# A nanobody against a bacterial DNA repair methyltransferase

A phenylalanine near the C-terminus of the target, a bacterial methylated-DNA--protein-cysteine methyltransferase, lies against two of the starting nanobody's binding loops, CDR2 and CDR3. The structures here are computed, as is every verdict on whether binding rises, falls or holds steady; none is measured.

Target sequence: MIEWSEMDSPLGVLYLAQSGAGLCRLTFGGTEDDFRALLPSRAKSRRNPDALGDARKQLDAYFGGSQVRFRLPVDLGEMTCFQQRVLRRASAIPAGELRSYGELARDVGSPRASRAVGQALGRNPVPIVVPCHRVVGSDGKLTGYSGARGIESKRWLLRFEGAPLGEAPHG

Starting nanobody: DVQLVESGGGLVQPGGSLRLSCAASESKIRGNSMAWYRQGPGEQRELVAVISRKGNTVYADSVKGRFTISRDNAKNMVYLLMSNLRPEDTAVYYCNRLSRKPWGQGTQVTVSS

Here is the predicted structure of the unmutated complex.
């Protein structure tokens, strides 16, 4: 059973879903239909805001300025082992800090895999909570993002977090 | 529970300046990200400026370089300094904690020659 809900945010309406293992999808900048199409077709789903209450509360606190780290289970079970390692390493990047794709590649034991790291981050099913926006090019350039308006959403989140945009990420 | 009152609006000519103020009835501004929104005639409410708990600011593209959001936590105040105003800035302006309801009455800004 997949349970889902919505909430308002500065990035538009967020849609979020959880499985028995944790938060499994987060989108913004699209419609409810777009979001529901991303849910596993094999699983039944239902809207249940109470089930998502902790996730919604932490996201409210993040935008309200009091949440520093998300403490939410995240279900990455549909991703490869490499992709899971990348996303879990990205989850350790604090708000206001940046890392390069190369740094993450080294951290997960695949130092020549920066492109594959970028691809893994692009498939992040729960942006914001898993902070893929904190990973940038070695020159500080923003190269892509899975959220609505792509790079503009990434820039918004980084500015909101106080990250040093335009500087090389040597953290 | 926090009551926010906007003030400082008025009629101004293009190119003019106004300073909007937002007063809280309780000392809860300092722990929150705060924002100014605006709603023009027949339009949806849009986010204009954000100031985070730590003082980081984000602006809508339409107002960058012309508007400045600031906060005074000791006075429980949030401000929006608006410079080089244009007719397109005509709207009711609202202050709130970021992404929070309900809305106050707002303050009307009219930019007209």
């Amino acid at each position: 059973m997949i349970e889902w809900s919505e909430m308002d945010s500065p990035l538009g309406v967020l849609y979020l879903a959880q499985s028995g293992a944790g938060l499994c999808r987060l989108t913004f900048g699209g419609t409810e239909d777009d979001f529901r199409a991303l849910l596993p077709s094999r699983a039944k789903s239902r809207r249940n805001p109470d089930a998502l209450g902790d996730a919604r509360k932490q996201l409210d606190a993040y935008f309200g300025g009091s949440q520093v780290r998300f403490r939410l289970p995240v279900d990455l079970g549909e991703m490869t082992c490499f992709q899971q390692r990348v996303l879990r390493r990205a989850s350790a990047i604090p708000a206001g800090e940046l890392r390069s794709y190369g740094e993450l590649a080294r951290d997960v034991g695949s130092p020549r895999a920066s492109r594959a790291v970028g691809q893994a981050l692009g498939r992040n099913p729960v942006p914001i909570v898993v902070p893929c926006h904190r990973v940038v090019g070695s020159d500080g350039k923003l190269t892509g993002y899975s959220g609505a308006r792509g790079i503009e959403s990434k820039r918004w989140l980084l500015r909101f977090e106080g990250a040093p945009l335009g500087e090389a990420p040597h953290g | 529970d926090v009551q926010l009152v906007e003030s400082g609006g008025g009629l101004v000519q293009p190119g003019g300046s106004l300073r909007l103020s937002c007063a809280a009835s309780e000392s809860k501004i300092r722990g929150n990200s705060m924002a100014w929104y605006r709603q023009g005639p027949g339009e949806q409410r849009e986010l204009v400026a954000v100031i985070s708990r730590k003082g980081n600011t984000v602006y809508a593209d339409s107002v960058k370089g012309r508007f400045t959001i600031s906060r005074d936590n000791a006075k429980n105040m949030v401000y929006l300094l608006m410079s080089n105003l244009r007719p397109e800035d005509t709207a009711v302006y609202y202050c709130n904690r970021l992404s929070r309801k309900p809305w106050g009455q707002g303050t009307q800004v009219t930019v007209s020659s």

Numbering runs sequentially along each chain, not by an antibody scheme. That phenylalanine is the target's Phe160, and the site also takes in its Asp8 to Pro10 and Phe63 to Gly65. Every edit is made in the binder, and each mutant is compared with the parent, the best design so far.

## The loops around the rim

Binder Arg100, in CDR3, only grazes target Asp60. What is the predicted binding outcome of Arg100Lys?

An improvement. Lys100 forms a salt bridge with Asp60, and this pairing of opposite charges may contribute. The mutant becomes the parent.

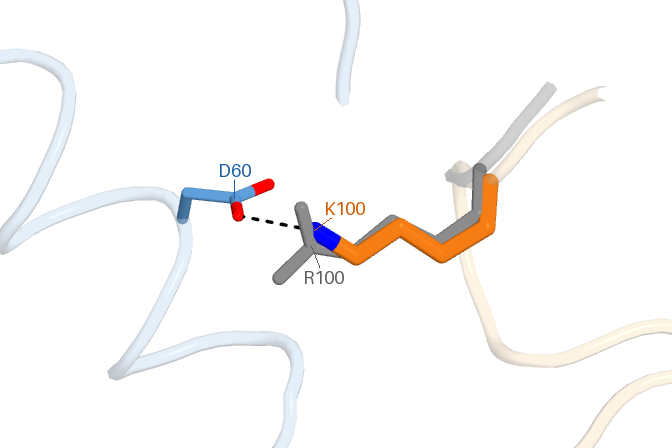
Arg100Lys beside target Asp60, with the old side chain gray, the new one orange and target residues blue, as in all the close-ups. These views use one predicted model apiece and draw its polar contacts as dashes; the text counts only contacts that most of the models share.

Binder Lys54 in CDR2 has no steady contact, and Ser99 in CDR3 brushes target Ser9 and Pro10. Is Lys54Gln + Ser99Thr predicted to bind more tightly or more loosely than the parent?

More tightly. Gln54 hydrogen-bonds to the backbone of target Gly65, while Thr99, with its extra methyl group, settles against Ser9 and Pro10. Either could be responsible, and both are carried forward.

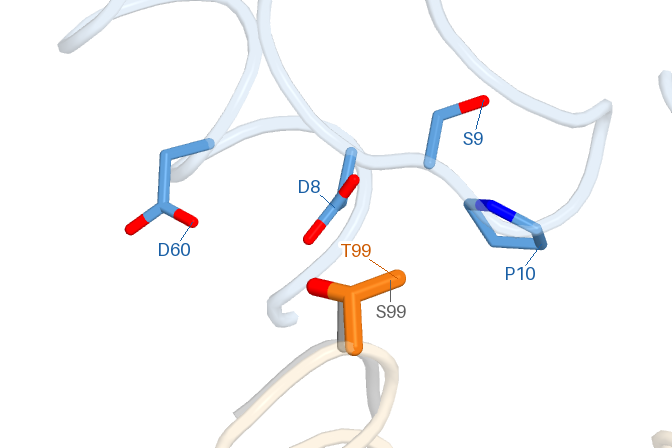
Ser99Thr with target Asp8, Ser9, Pro10 and Asp60.

Binder Gly31, in CDR1, scarcely reaches target Gly64. In which direction does Gly31Asp shift predicted affinity?

Neither; it is likely unchanged. Asp31 is just as marginal a neighbor of Gly64, so its charge apparently finds nothing to attract or repel. The parent stays.

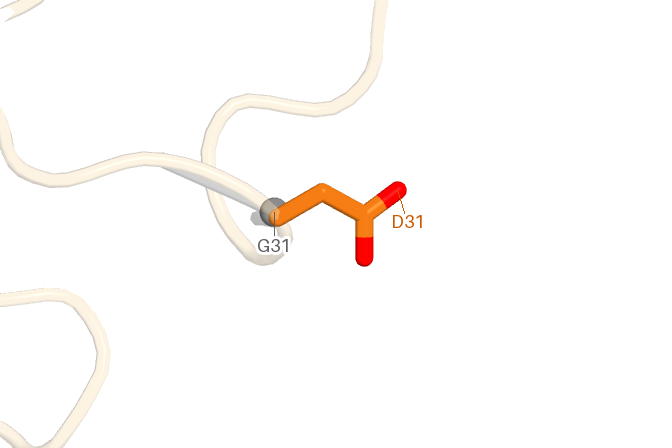
Gly31Asp, with no target residue near enough to draw.

Binder Asn32 skims target Gly64, whereas Val58 in CDR2 rests on target Trp156, Arg159 and Phe160. How does modelled binding shift, if at all, with Asn32Ser + Val58Trp?

Sharply downward, and the mutant cannot be placed reliably on the target. Tryptophan may be too large for the space valine fills against this helix, though Asn32Ser could share the blame. Neither edit is kept.

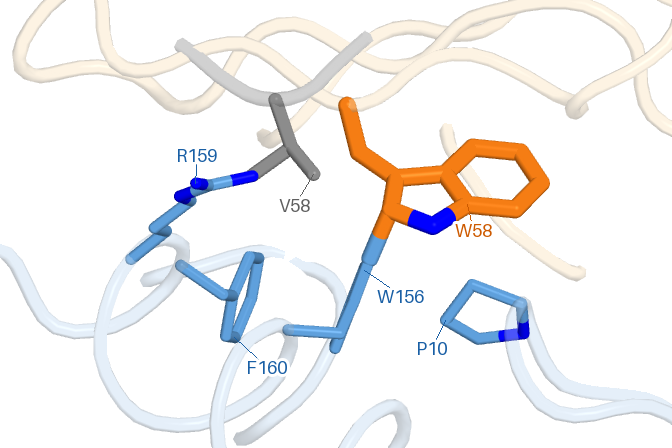
Val58Trp with target Pro10, Trp156, Arg159 and Phe160.

Say we put Lys100Arg into the parent, replacing the lysine that pairs with target Asp60. Is the prediction a gain, a loss or no real change?

A loss. Arg100 also makes the salt bridge this time, so the contacts do not explain the difference. Lysine is favored in both comparisons, and it stays.

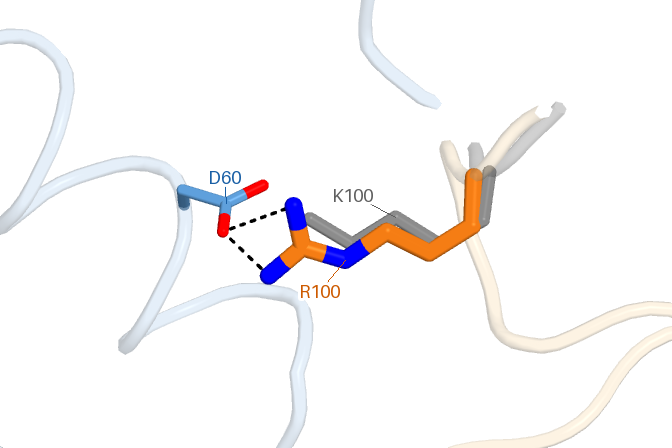
Lys100Arg beside target Asp60.

## CDR1 and CDR2 between Gly64 and Phe160

Binder Ser52 lies against target Phe160, and Arg53 against Gly65; Gly31 and Thr57 only graze target Gly64 and Arg159, respectively. If the binder carried Gly31Asp + Ser52Asn + Arg53Pro + Thr57Ile, would predicted binding get stronger?

Yes, it would. Asn52 keeps the contact with Phe160 and adds a hydrogen bond to its backbone. Pro53 still meets Gly65 and may stiffen the loop, while Asp31 and Ile57 remain peripheral. The new bond is a plausible cause, but only Gly31Asp has been tried alone, with no apparent effect. All four edits enter the parent.

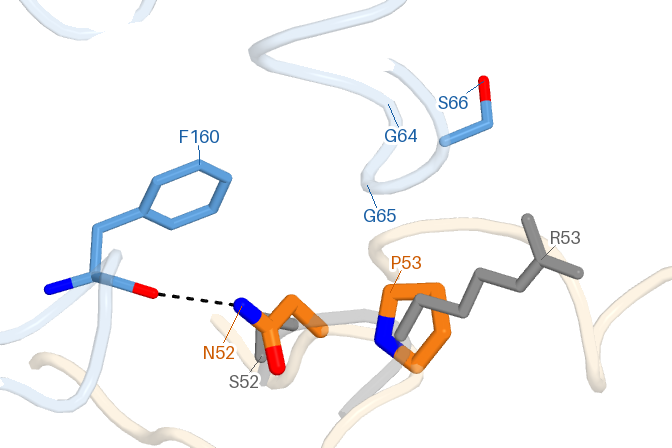
Arg53Pro and Ser52Asn with target Gly64, Gly65, Ser66 and Phe160.

Binder Asn52 bonds to target Phe160, and Ile57 brushes Arg159. In CDR3, Leu98 nestles among target Pro10, Phe63 and Phe160, and Lys101 forms a salt bridge with Asp8. What is the expected binding outcome of Asn52Tyr + Ile57Val + Leu98Ser + Lys101Arg?

A large reduction, with no dependable model of the complex. Tyrosine probably cannot reproduce asparagine's short bond, and serine would leave a nonpolar patch poorly covered. The causes cannot be separated, and the set is dropped.

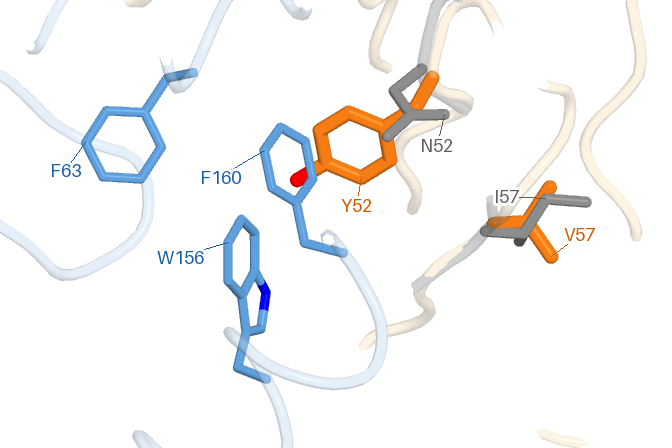
Asn52Tyr and Ile57Val laid onto the parent's pose, with target Phe63, Trp156 and Phe160.

Binder Asn32 is barely in reach of target Gly64, but Ser33 sits against it and hydrogen-bonds to the backbone of both Phe63 and Gly64. Should Asn32Ser + Ser33Val bind more tightly or more loosely in the model?

Far more loosely. Ser32 remains marginal, and Val33 touches Gly64 and Phe160 without the hydrogen bonds. Binder Asn52 also stops lying against Phe160, while Pro53 and Gln54 lose hold of Gly65. Trading a hydroxyl for a branched, nonpolar group may unseat CDR2, though that edit is not isolated. The parent stands.

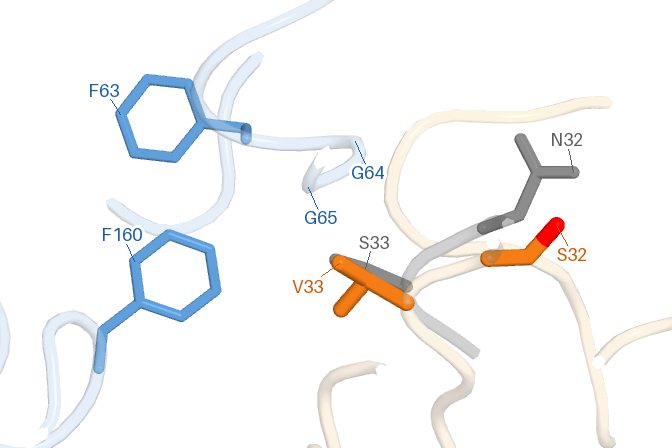
Ser33Val and Asn32Ser with target Phe63, Gly64, Gly65 and Phe160.

## Pro10, Phe160 and their neighbors

Binder Val50, in CDR2, leans on target Phe160. Which way does Val50Ile move predicted affinity?

Neither way, to any real degree. Ile50 reaches target Pro10 as well, and the binder's framework Leu47 gains contact with Trp156. However, binder Leu98 loses Phe160 and Thr99 loses Pro10, so the extra carbon seems merely to redistribute the packing. Val50 stays.

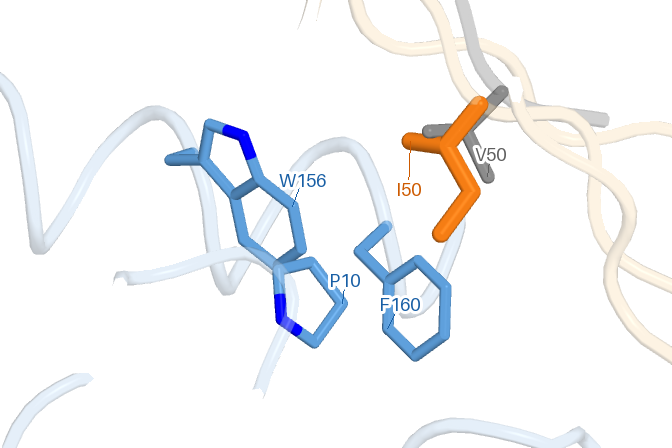
Val50Ile with target Pro10, Trp156 and Phe160.

Binder Lys28 in CDR1 has no lasting contact, and Thr99 covers target Ser9 and Pro10. Does computed binding shift with Lys28Ile + Thr99Ile?

It does not shift appreciably. Ile28 is equally unengaged, while Ile99 extends its reach to target Asp8 and Phe63. Position 99 appears to have room for a larger side chain, but the wider contact brings this pair no advantage, and the parent is retained.

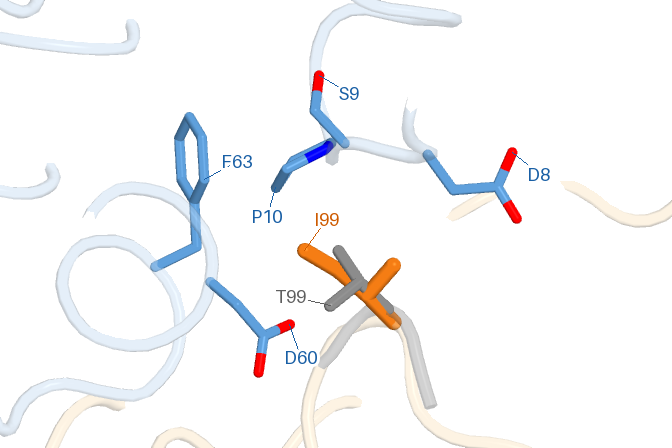
Thr99Ile with target Asp8, Ser9, Pro10, Asp60 and Phe63.

Binder Asn56, in CDR2, hydrogen-bonds to the backbone of target Phe160 and touches Gly162; Val58 rests on Trp156, Arg159 and Phe160. Say we engineer Asn56Ser + Val58Thr. Predicted gain, loss or no real change?

A heavy loss, and no trustworthy pose emerges. Serine may be too short for the bond, and threonine, though shaped like valine, brings a hydroxyl to a largely nonpolar surface. Either might matter, and both are discarded.

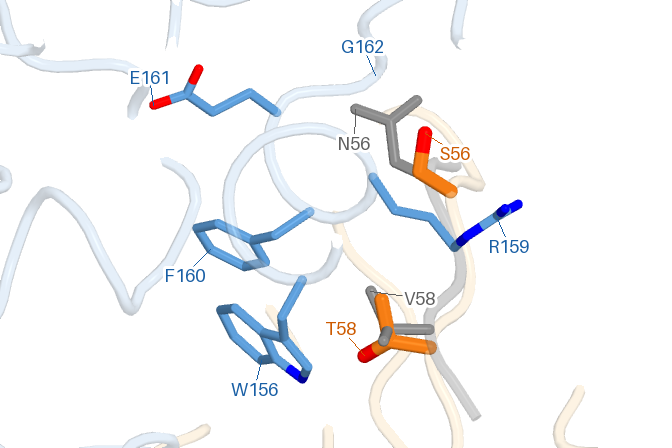
Val58Thr and Asn56Ser with target Trp156, Arg159, Phe160, Glu161 and Gly162.

Binder Ser33 bonds to target Phe63 and Gly64, Val58 and Leu98 both meet Phe160, and Lys101 pairs with Asp8. Would Ser33Gly + Val58Leu + Leu98Ala + Lys101Glu be expected to strengthen binding?

No, it would weaken it greatly, leaving the binder's placement uncertain. Glycine has no hydroxyl, leucine branches differently from valine, alanine covers little, and glutamate would face a like charge at Asp8. Any of these could contribute, and none is kept.

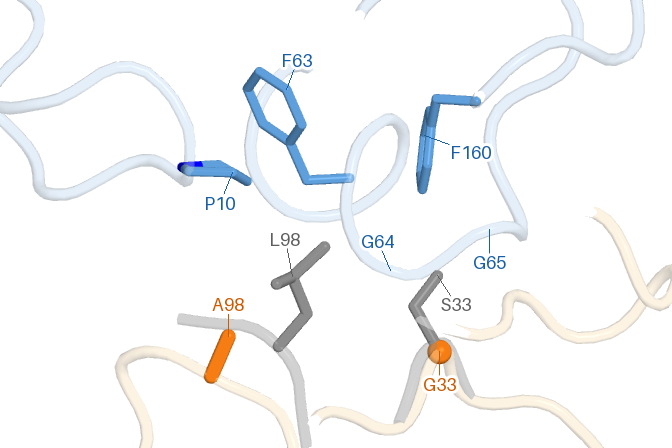
Ser33Gly and Leu98Ala laid onto the parent's pose, with target Pro10, Phe63, Gly64, Gly65 and Phe160.

Binder Pro53 touches target Gly65, while Asn56, Val58 and Leu98 all engage Phe160. What does the prediction give for Pro53Asn + Asn56Trp + Val58Glu + Leu98Trp?

A large reduction in binding, and a different pose. Trp56 bonds to the backbone of target Leu72 and lies near Pro73 and Arg88, Glu58 pairs with Arg69, Trp98 meets Asp54, Leu72 and Pro73, and Asn53 grazes Ala21. The added bulk and charge probably no longer fit around Phe160, and the contacts made elsewhere do not compensate. The parent stays.

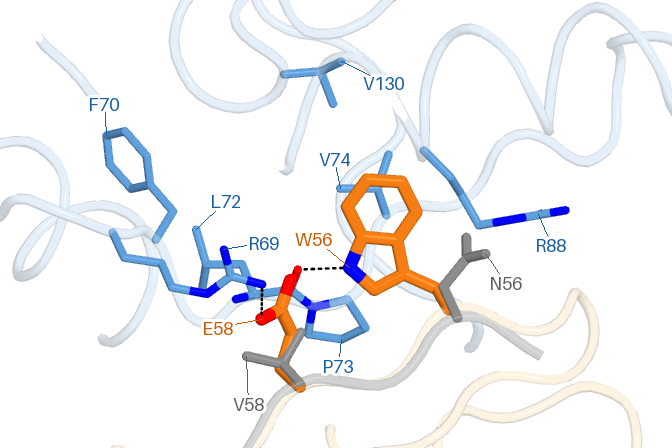
Asn56Trp and Val58Glu, with the old binder laid onto the new pose, near target Arg69, Leu72, Pro73 and Arg88.

## The target's exposed backbone

Binder Asn56 bonds to the backbone of target Phe160 and sits against Gly162. Is Asn56Met alone predicted to bind more tightly or more loosely?

Much more loosely. Met56 still touches Gly162, but its side chain cannot donate a hydrogen bond. Losing that bond is the likely cause, and the edit is dropped.

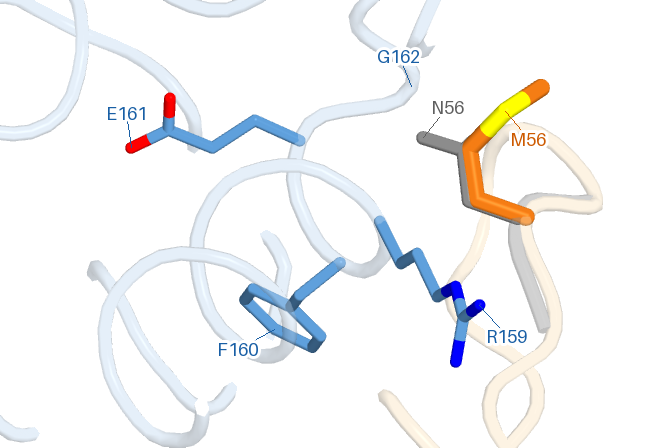
Asn56Met with target Arg159, Phe160, Glu161 and Gly162.

Starting again from Asn56 and its bond to target Phe160, in which direction does Asn56Gln shift predicted affinity?

Downward, though less steeply than with methionine. Gln56 keeps the Gly162 contact and has an amide, yet the bond is lost. One extra methylene probably puts the amide out of position, suggesting that length matters along with polarity. Asn56 stays.

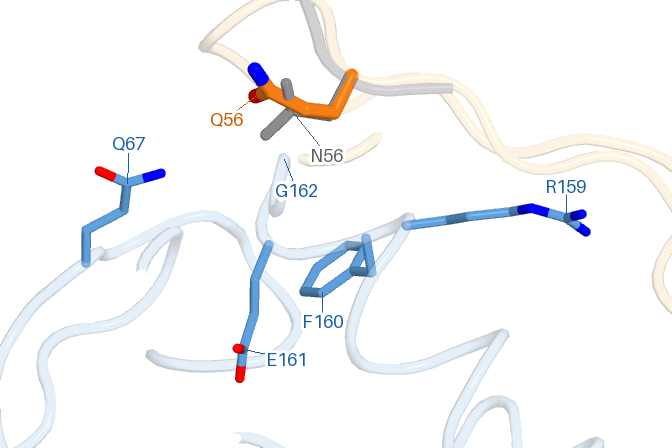
Asn56Gln with target Gln67, Arg159, Phe160, Glu161 and Gly162.

Binder Pro53 lies against target Gly65, and Gln54 bonds to its backbone, while Val58 and Leu98 flank Phe160. How does modelled binding respond to Pro53Gln + Gln54Tyr + Val58Phe + Leu98Phe?

It shifts far downward, and no convincing complex is obtained. Aromatic rings at 58 and 98 may crowd Phe160, but the edits facing Gly65 could also be costly. None goes forward.

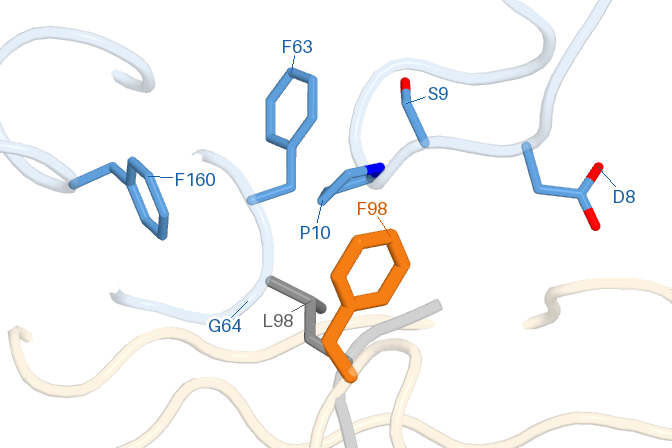
Leu98Phe with target Asp8, Ser9, Pro10, Phe63, Gly64 and Phe160.

Say we make only Gln54Tyr, replacing the glutamine bonded to the backbone of target Gly65. Should we expect a gain, a loss or no real change in binding?

A loss. Tyr54 merely brushes target Gly65 and Val68, and the missing hydrogen bond probably accounts for the drop. It is smaller than in the preceding mutant, so the other edits there likely added harm. Gln54 stays.

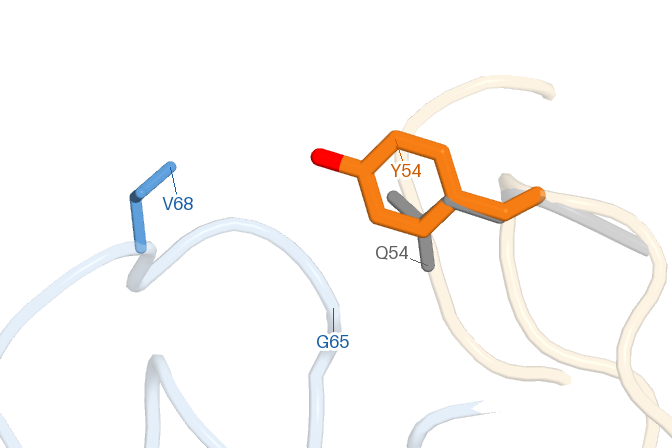
Gln54Tyr with target Gly65 and Val68.

Binder Ser33 bonds to the backbone of target Phe63 and Gly64, and Asn56 to that of Phe160. If the binder carried Ser33Asp + Asn56Gln, would computed binding get stronger?

No, it would weaken severely, with no reliable pose. Asn56Gln alone costs less, which implicates Ser33Asp. Aspartate is larger than serine and normally cannot donate a hydrogen bond, so it may sit badly against backbone carbonyls. The parent is unchanged.

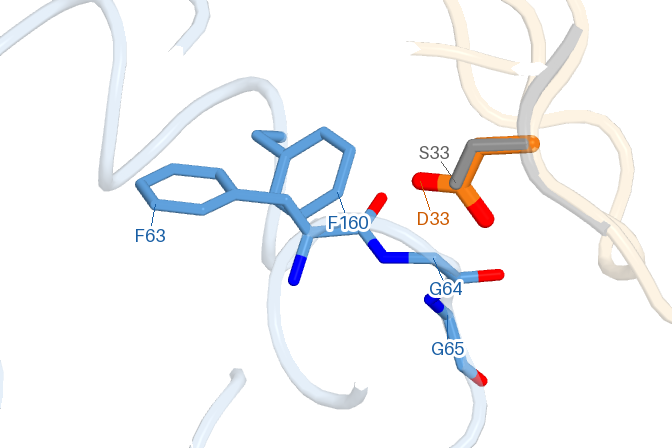
Ser33Asp laid onto the parent's pose, with target Phe63, Gly64, Gly65 and Phe160.

## What this target wants from a binder

The best design carries Gly31Asp + Ser52Asn + Arg53Pro + Lys54Gln + Thr57Ile + Ser99Thr + Arg100Lys. It is predicted to bind far better than the starting nanobody, with a confidently modelled interface.

Its sequence: DVQLVESGGGLVQPGGSLRLSCAASESKIRDNSMAWYRQGPGEQRELVAVINPQGNIVYADSVKGRFTISRDNAKNMVYLLMSNLRPEDTAVYYCNRLTKKPWGQGTQVTVSS

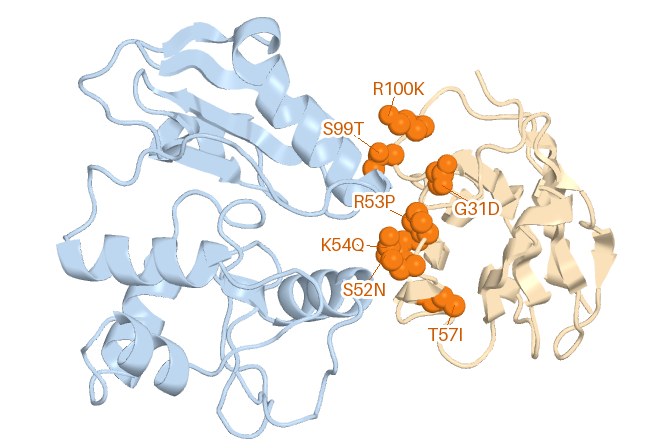
The whole final complex, with the target pale blue, the binder pale orange and the side chains that differ from the start as orange spheres.

The predictions favor polar side chains of the right length against the target's backbone: binder Ser33 for Phe63 and Gly64, Gln54 for Gly65, and Asn52 and Asn56 for Phe160. The evidence is most direct at 54 and 56, where single replacements lose both the bond and predicted affinity.

Around target Phe160 and Pro10, they favor modest aliphatic side chains: valine or isoleucine at binder position 50, Val58 and Leu98, with threonine or perhaps isoleucine at 99. Every mutant altering 58 or 98 fares much worse, although always with other edits present. At the rim, binder Lys100 and Lys101 complement target Asp60 and Asp8, with lysine preferred to arginine at 100.

The changes to avoid, as far as these predictions go, are replacing Ser33, Gln54 or Asn56, and bringing aromatic bulk or polar groups to positions 58 and 98.